Mutations in a minibinder against Immunity protein 8

The target, Immunity protein 8: MVIPVLKGLDIIEIKDGLKGSKLRGTAYIAEEDDTGSDCFHFQVLTPEYVTKSLIENKMLNCRATFIVQNFELELLETEIKEILKDCIRPTWEEAANAINRHLNWEYDNIQFYTEKDILSKLDENK

The starting minibinder: SNYVIRLRYQDGIVTLIAIAGGGEVSEAIPARDLTNENLDILKEEILGAVEALAAAEGLSEDVEEDLKESAEESIAFIREQVN

Computed backbone of the complex, before any changes:
């Protein structure tokens, strides 16, 4: 079983004119003993930002989005760690796909070929 | 033309990173050491680092001022966590 572990959070405050600010975040997540990590992107909005966005654009797609009353780093860390408890899977790819339901995995939509898949593809080209 | 202050939280360390031109500068503090007094010190450190970055990369006065403002806002954001 692969247990995903939060390695760190990067946060950028984005100033968005009259709508105010939002946060853009990156969670670095990997297996406990891995020296590298994958990036999982998200945003953090306030109710005020949401309201102003809906006035301007009528719709806001909230994929990979936390809505919070106040921006709080410890709250974000805690919530992401809780999400990861439900993302334990037999392989990293399966764990990353489970995390991708909540946060945007940097490698989402990249096809991964097994050695067998690659060999089958080469035979088709003959 | 892309410049930003990034706040990183990793392994109990809070880092402010200023990125502009082809360079970056950073200042960090352990989260356990976050006090109003230490945040004042961190603010002076990152503002000085932004000035050095601006000189090294030839940033315009407007870009440097925007980075400084963003750094002060990041310090205010962190200060809310202390209180």
């Amino acid at each position: 079983m692969v247990i995903p572990v939060l390695k760190g959070l990067d946060i950028i405050e984005i100033k968005d004119g009259l709508k105010g600010s939002k946060l853009r975040g990156t969670a670095y997540i990997a297996e406990e003993d891995d020296t590298g990590s994958d990036c999982f992107h998200f945003q953090v909005l306030t109710p005020e930002y949401v309201t102003k966005s809906l006035i301007e654009n009528k719709m806001l797609n909230c994929r990979a989005t936390f809505i919070v009353q106040n921006f709080e780093l410890e709250l974000l860390e805690t919530e992401i760690k809780e999400i990861l408890k439900d993302c334990i899977r037999p392989t990293w790819e399966e764990a990353a796909n489970a995390i991708n339901r909540h946060l945007n995995w940097e490698y989402d939509n990249i096809q991964f070929y097994t050695e067998k898949d690659i060999l089958s593809k080469l035979d088709e080209n003959k | 033309s892309n410049y930003v202050i990034r706040l990183r939280y990793q392994d109990g360390i809070v880092t402010l990173i200023a990125i502009a031109g082809g360079g970056e500068v950073s200042e960090a503090i352990p989260a356990r050491d976050l006090t109003n007094e230490n945040l004042d010190i961190l603010k002076e450190e990152i503002l000085g680092a932004v000035e050095a970055l601006a000189a090294a990369e030839g940033l315009s006065e407007d870009v440097e001022e925007d980075l400084k403002e963003s750094a002060e806002e990041s310090i205010a954001f962190i200060r809310e966590q202390v209180n």

Nothing here was measured in an experiment; all structures and binding effects are computed predictions.

1. The L7V/F77G design seemed, by prediction, to bind less strongly than the starting design, which remained the current lead. Binder Leu7, in the first strand, had made a backbone hydrogen bond with target Ile11 and packed against Ile11 and Leu73. Binder Phe77, in the second helix, had rested on target Leu23, Phe71 and Leu73. The mutant could not be placed reliably on the target. Lost hydrophobic bulk was a plausible cause, but neither mutation could be blamed alone.

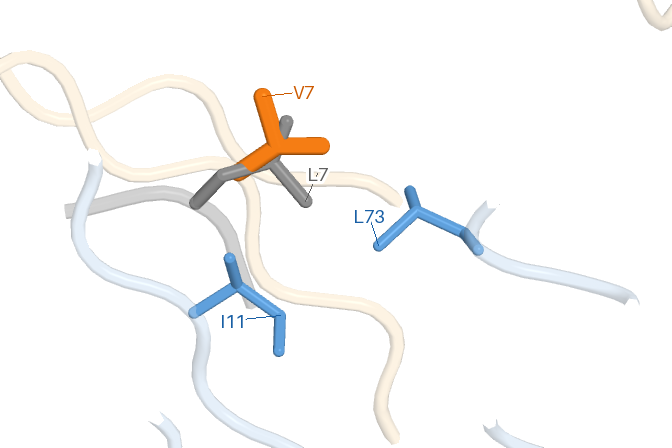
L7V beside target Ile11 and Leu73, with the old side chain gray, the new one orange and target residues blue. The close-ups each come from a single predicted structure, whose polar contacts are dashed; the text goes by what most predictions agree on, which may be fewer bonds.

2. For F77L, the predicted consequence was a large gain in binding, and this design became the current lead. Binder Leu77 kept the contacts with target Leu23 and Phe71 but gave up Leu73. Elsewhere, binder Val4 met target Ile12, and binder Arg6 formed a salt bridge with target Asp10. The smaller side chain, still hydrophobic, may have let helix and strand settle better against the target.

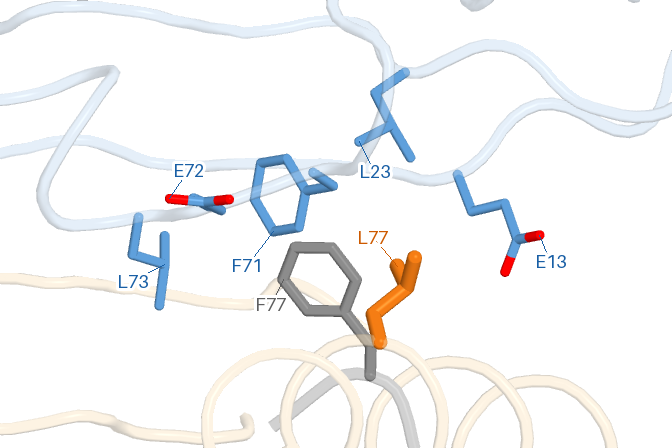
F77L with target Leu23, Phe71 and Leu73.

3. Carrying E80N/Q81N, the binder improved in predicted binding over the current lead and replaced it. In the binder's second helix, residue 80 only grazed target Phe71 before and after. Binder Gln81 had hydrogen-bonded to the backbone of target Phe71 and Leu73 and leaned on Glu72. The shorter Asn81 kept the Leu73 bond and the Glu72 contact and added packing against Leu73. That closer fit may have helped, although the mutations were not tested separately.

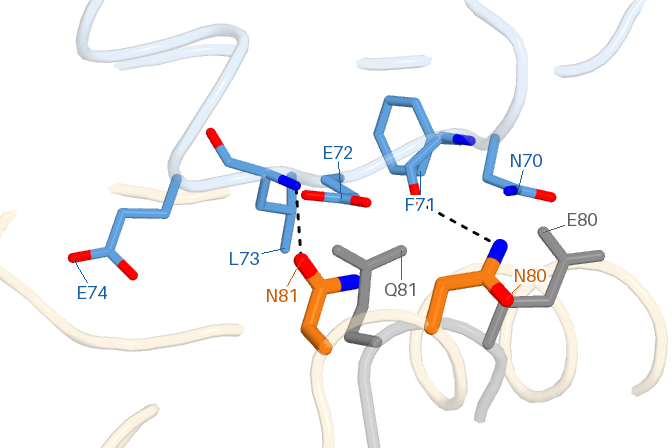
E80N/Q81N beside the target stretch from Asn70 to Glu74.

4. The N81I design was expected to bind far less strongly than the current lead and was dropped. No dependable bound structure emerged. Isoleucine has no side-chain amide to hydrogen-bond with the backbone of target Leu73, as binder Asn81 had, which suggested that hydrophobic packing alone was not enough here.

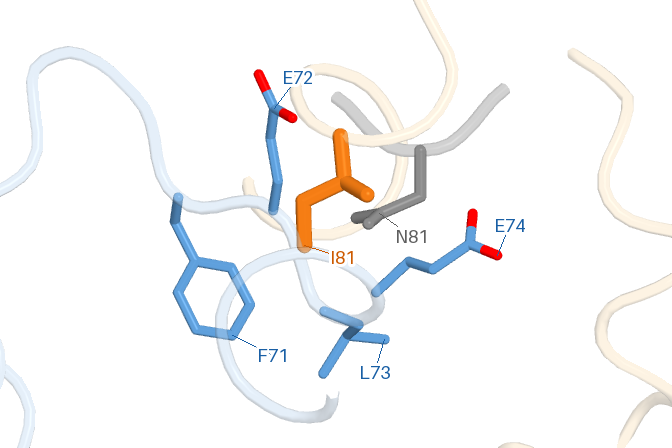
N81I laid onto the earlier design's pose, near target Phe71, Glu72 and Leu73.

5. It seemed from the prediction that L7S bound far less strongly than the current lead, so leucine stayed. Binder Leu7 had lain against target Ile11 and Phe71, whereas the serine design found no convincing placement. Serine could in principle keep the backbone bond to Ile11, but it was probably too small and polar for these hydrophobic surroundings.

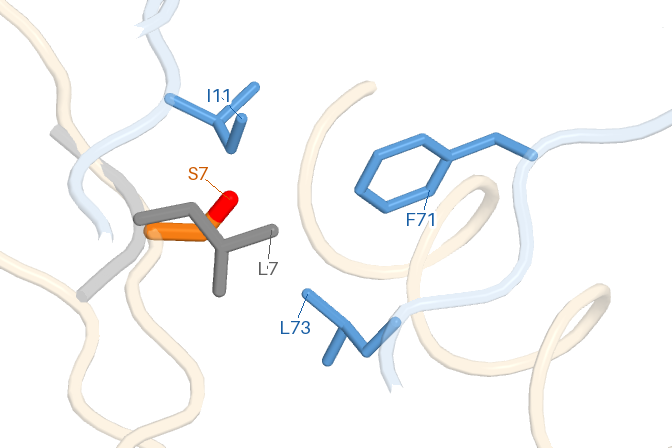
L7S laid onto the earlier design's pose, near target Ile11, Phe71 and Leu73.

6. With Y9L, computed binding worsened greatly, and the current lead stood. Binder Tyr9, in the first strand, had made a backbone hydrogen bond with target Leu9 and packed against target Leu9, Leu73 and Glu77. The new leucine kept all but the packing on target Leu9. Binder Arg6 also lost its salt bridge and binder Leu7 its side-chain contacts, although binder Asn81 gained a bond to the backbone of target Glu74. The tyrosine ring may have helped seat the whole strand.

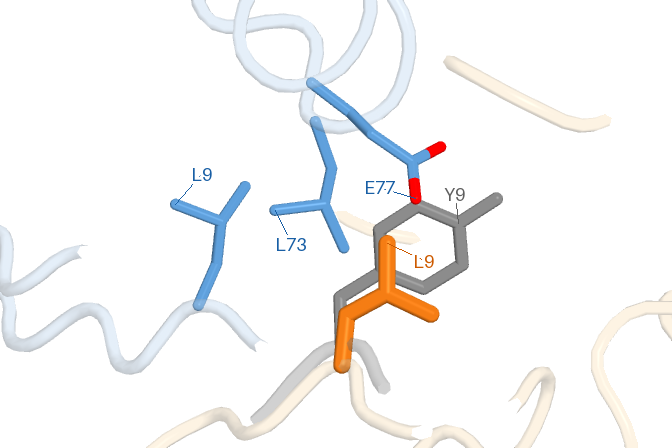
Y9L with target Leu9, Leu73 and Glu77.

7. Carrying N80Y, the binder was severely impaired in predicted binding relative to the current lead, and Asn80 was retained. That helix residue had only brushed target Phe71, while tyrosine packed against Asn70 in the same target loop. The contacts did not explain the loss.

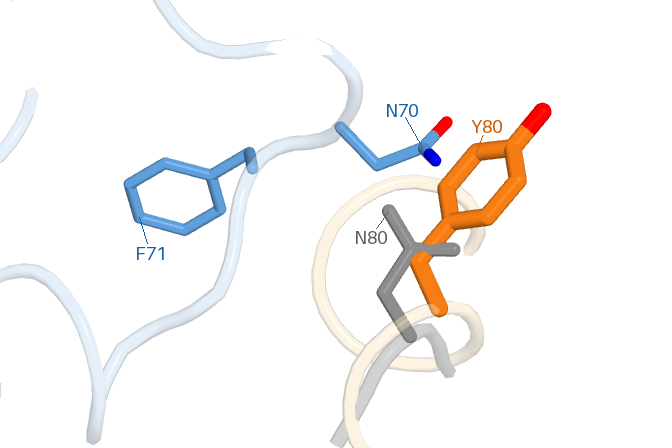
N80Y beside target Asn70 and Phe71.

8. The Q10Y design was predicted to bind much more weakly than the current lead and was set aside. Binder Gln10, in the first strand, had lain over target Gly8, and tyrosine reached Lys7 as well. However, binder Leu7 lost its packing on target Phe71, and binder Tyr9 its packing on target Leu9. Accommodating the ring may have disturbed more useful contacts along the strand.

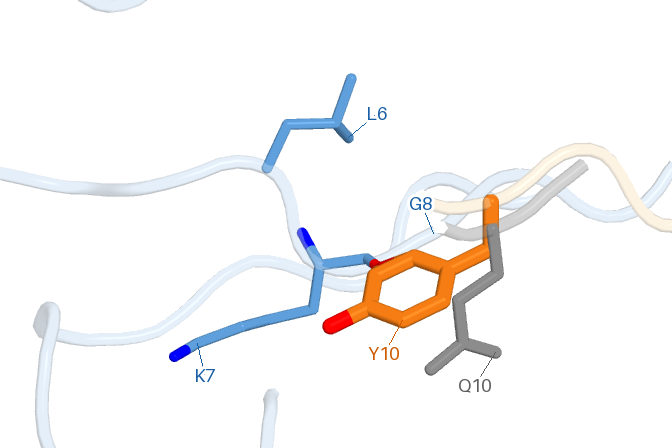
Q10Y with target Leu6, Lys7 and Gly8.

9. The R8V design appeared, as modelled, to bind far less strongly than the current lead, so arginine was kept. Binder Arg8, in the first strand, had packed against target Asp10 and formed a salt bridge with it. With valine, the binding arrangement became uncertain. Valine generally suits strands, so the loss of charge and reach was the likelier explanation.

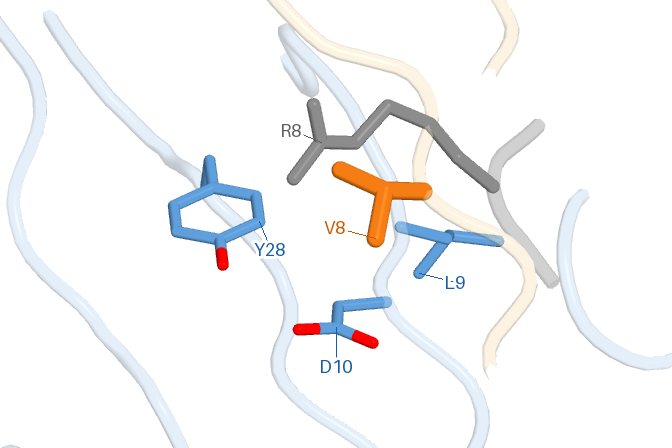
R8V with target Leu9, Asp10 and Tyr28.

10. For L7F, the computed consequence was a large drop in binding, leaving the current lead in place. Binder Phe7 kept the backbone bond and packing with target Ile11 but touched Leu73 instead of Phe71. Binder Tyr9 traded packing on target Leu9 for Glu74, and binder Asn81 lost contact with target Glu72. New hydrogen bonds, from binder Arg6 to target Tyr28 and from binder Gln10 to the backbone of target Lys7, did not compensate. The bulkier ring perhaps shifted the interface out of its better fit.

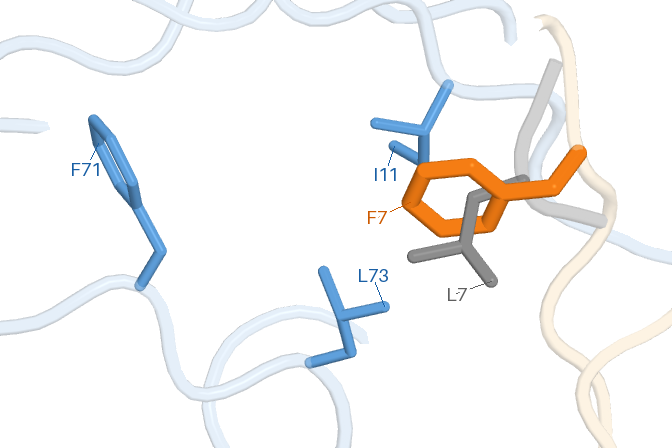
L7F with target Ile11, Phe71 and Leu73.

11. Carrying L7G/L77V, the binder fell far below the current lead in predicted binding, and neither mutation was kept. Binder Leu7 had contacted target Ile11 and Phe71, and binder Leu77 target Leu23 and Phe71; the mutant gave no trustworthy complex. Both mutations removed hydrophobic surface, and glycine tends to loosen strands while valine is less suited to helices. Their effects could not be separated.

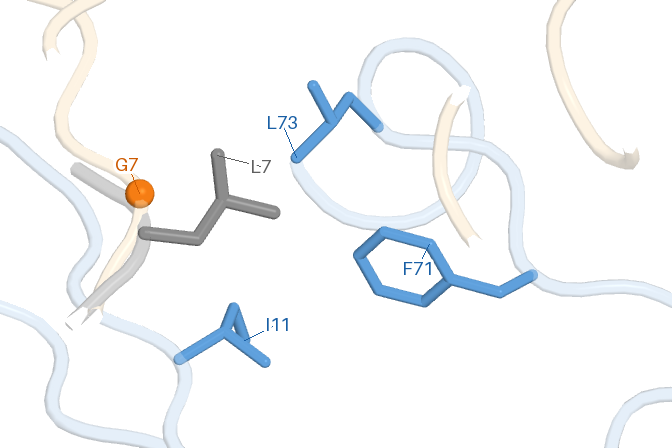
L7G laid onto the earlier design's pose, near target Ile11, Phe71 and Leu73.

12. The L7H design was expected to bind far less strongly, and the current lead was unchanged. Its position on the target could not be established. A polar ring was probably a poor substitute for binder Leu7 beside target Ile11 and Phe71. Together with the serine and phenylalanine designs, this suggested that both shape and hydrophobicity mattered.

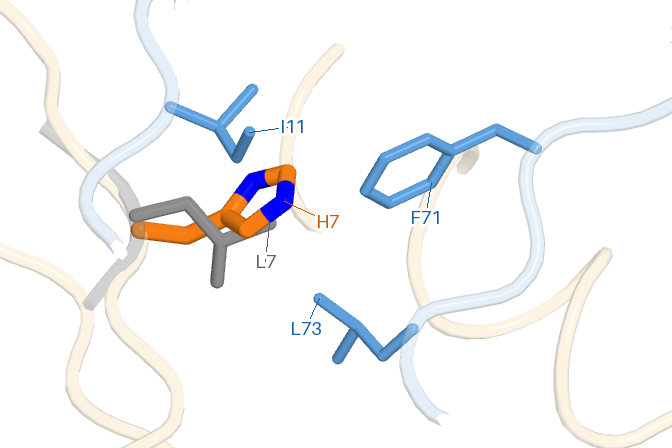
L7H laid onto the earlier design's pose, near target Ile11, Phe71 and Leu73.

13. It seemed from the prediction that I78L bound more strongly than the current lead, which it replaced. Binder Ile78, in the second helix, had made no consistent target contact, and leucine only skimmed target Leu73. Binder Asn80 now met target Asn70, while binder Leu7 lost its packing on target Ile11 and Phe71. These contacts did not readily explain the gain; leucine's greater preference for helices may have contributed.

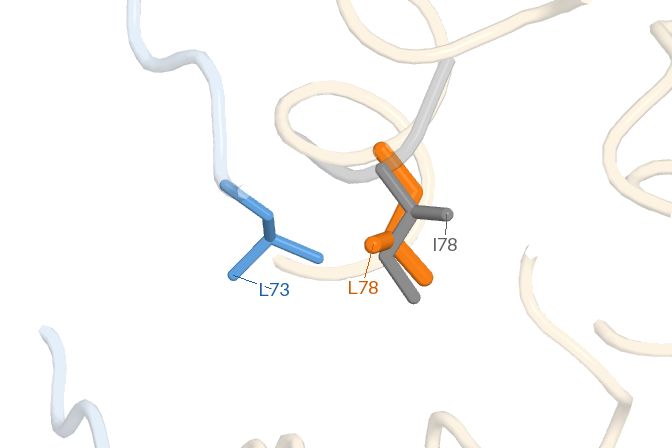
I78L beside target Leu73.

14. When Y9L was made in this new lead, predicted binding worsened, and tyrosine stayed. Leucine again preserved the backbone bond with target Leu9 and the contacts with target Leu73 and Glu77, but no longer packed against target Leu9. Binder Leu77 also parted from target Leu23, and binder Asn80 from target Asn70. Losing the same packing in both backgrounds suggested that tyrosine's reach mattered.

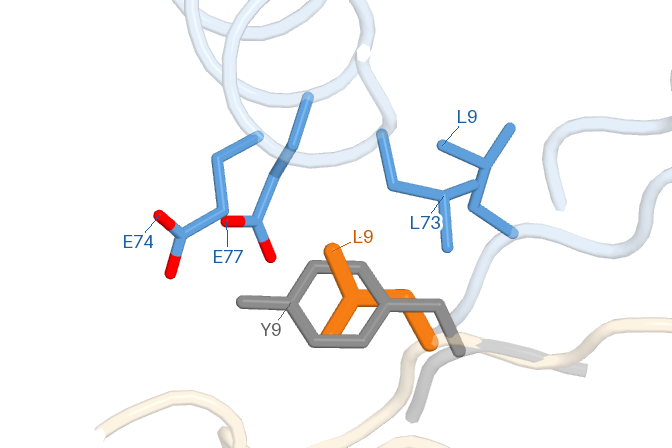
Y9L with target Leu9, Leu73, Glu74 and Glu77.

15. Carrying Y9L/D11N, the binder was impaired in computed binding relative to the current lead, and both mutations were discarded. Asp11, in a binder loop, had lacked any stable target contact, and asparagine scarcely reached target Lys7. The contacts lost in the previous design were lost again, although binder Leu7 regained target Phe71. Removing the loop residue's charge evidently did not make up for the missing tyrosine.

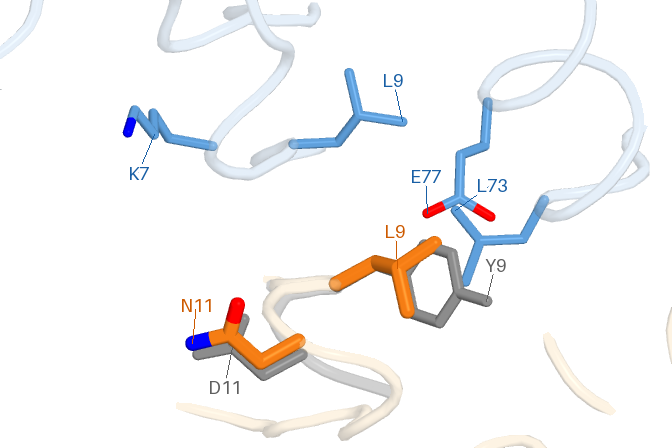
Y9L/D11N with target Lys7, Leu9, Leu73 and Glu77.

16. The R6I design was predicted to bind more strongly and became the current lead. Binder Arg6, in the first strand, had packed against target Asp10 and formed a salt bridge with it. Isoleucine gave up the bridge but contacted both Asp10 and Ile12, while binder Asn80 lost its packing on target Asn70. A branched, strand-favoring hydrophobic residue probably suited the surface by Ile12, particularly as binder Arg8 still paired with target Asp10.

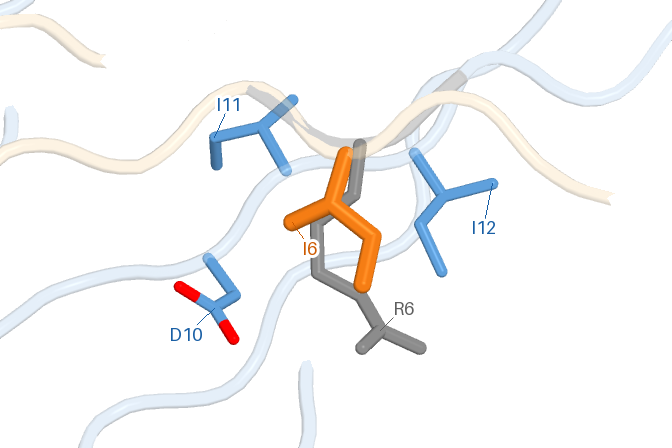
R6I with target Asp10, Ile11 and Ile12.

The best design overall carried R6I/F77L/I78L/E80N/Q81N. It was predicted to bind far more strongly than the starting design, with a confidently modelled interface.

Its sequence: SNYVIILRYQDGIVTLIAIAGGGEVSEAIPARDLTNENLDILKEEILGAVEALAAAEGLSEDVEEDLKESAEESIALLRNNVN

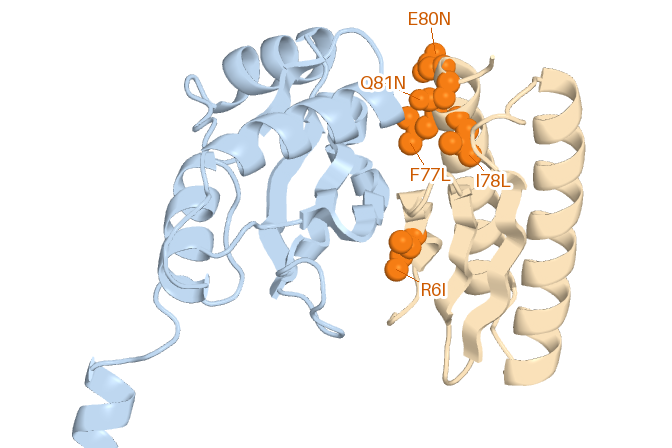
The whole final complex, with the target pale blue, the binder pale orange and side chains that differ from the start as orange spheres.

The predictions favored a binder that paired its first strand with a target strand, through backbone hydrogen bonds from binder Leu7 to target Ile11 and from binder Tyr9 to target Leu9. Along that binder strand they favored a branched hydrophobic residue at 6, joining Val4 against target Ile12; leucine at 7, near target Leu73; positively charged arginine at 8, facing target Asp10; and tyrosine at 9, spanning target Leu9, Leu73 and Glu77.

In the binder's second helix they favored leucine at 77, against target Leu23 and Phe71; leucine at 78; and an amide at 81 that could hydrogen-bond to the backbone of target Phe71 and Leu73. Binder Glu73 formed a salt bridge with target Lys15, but its contribution was not tested. The predictions argued against small, polar or aromatic replacements at binder position 7, valine at 8, leucine at 9, isoleucine at 81, and tyrosine at 10 or 80, even where the larger ring added a contact.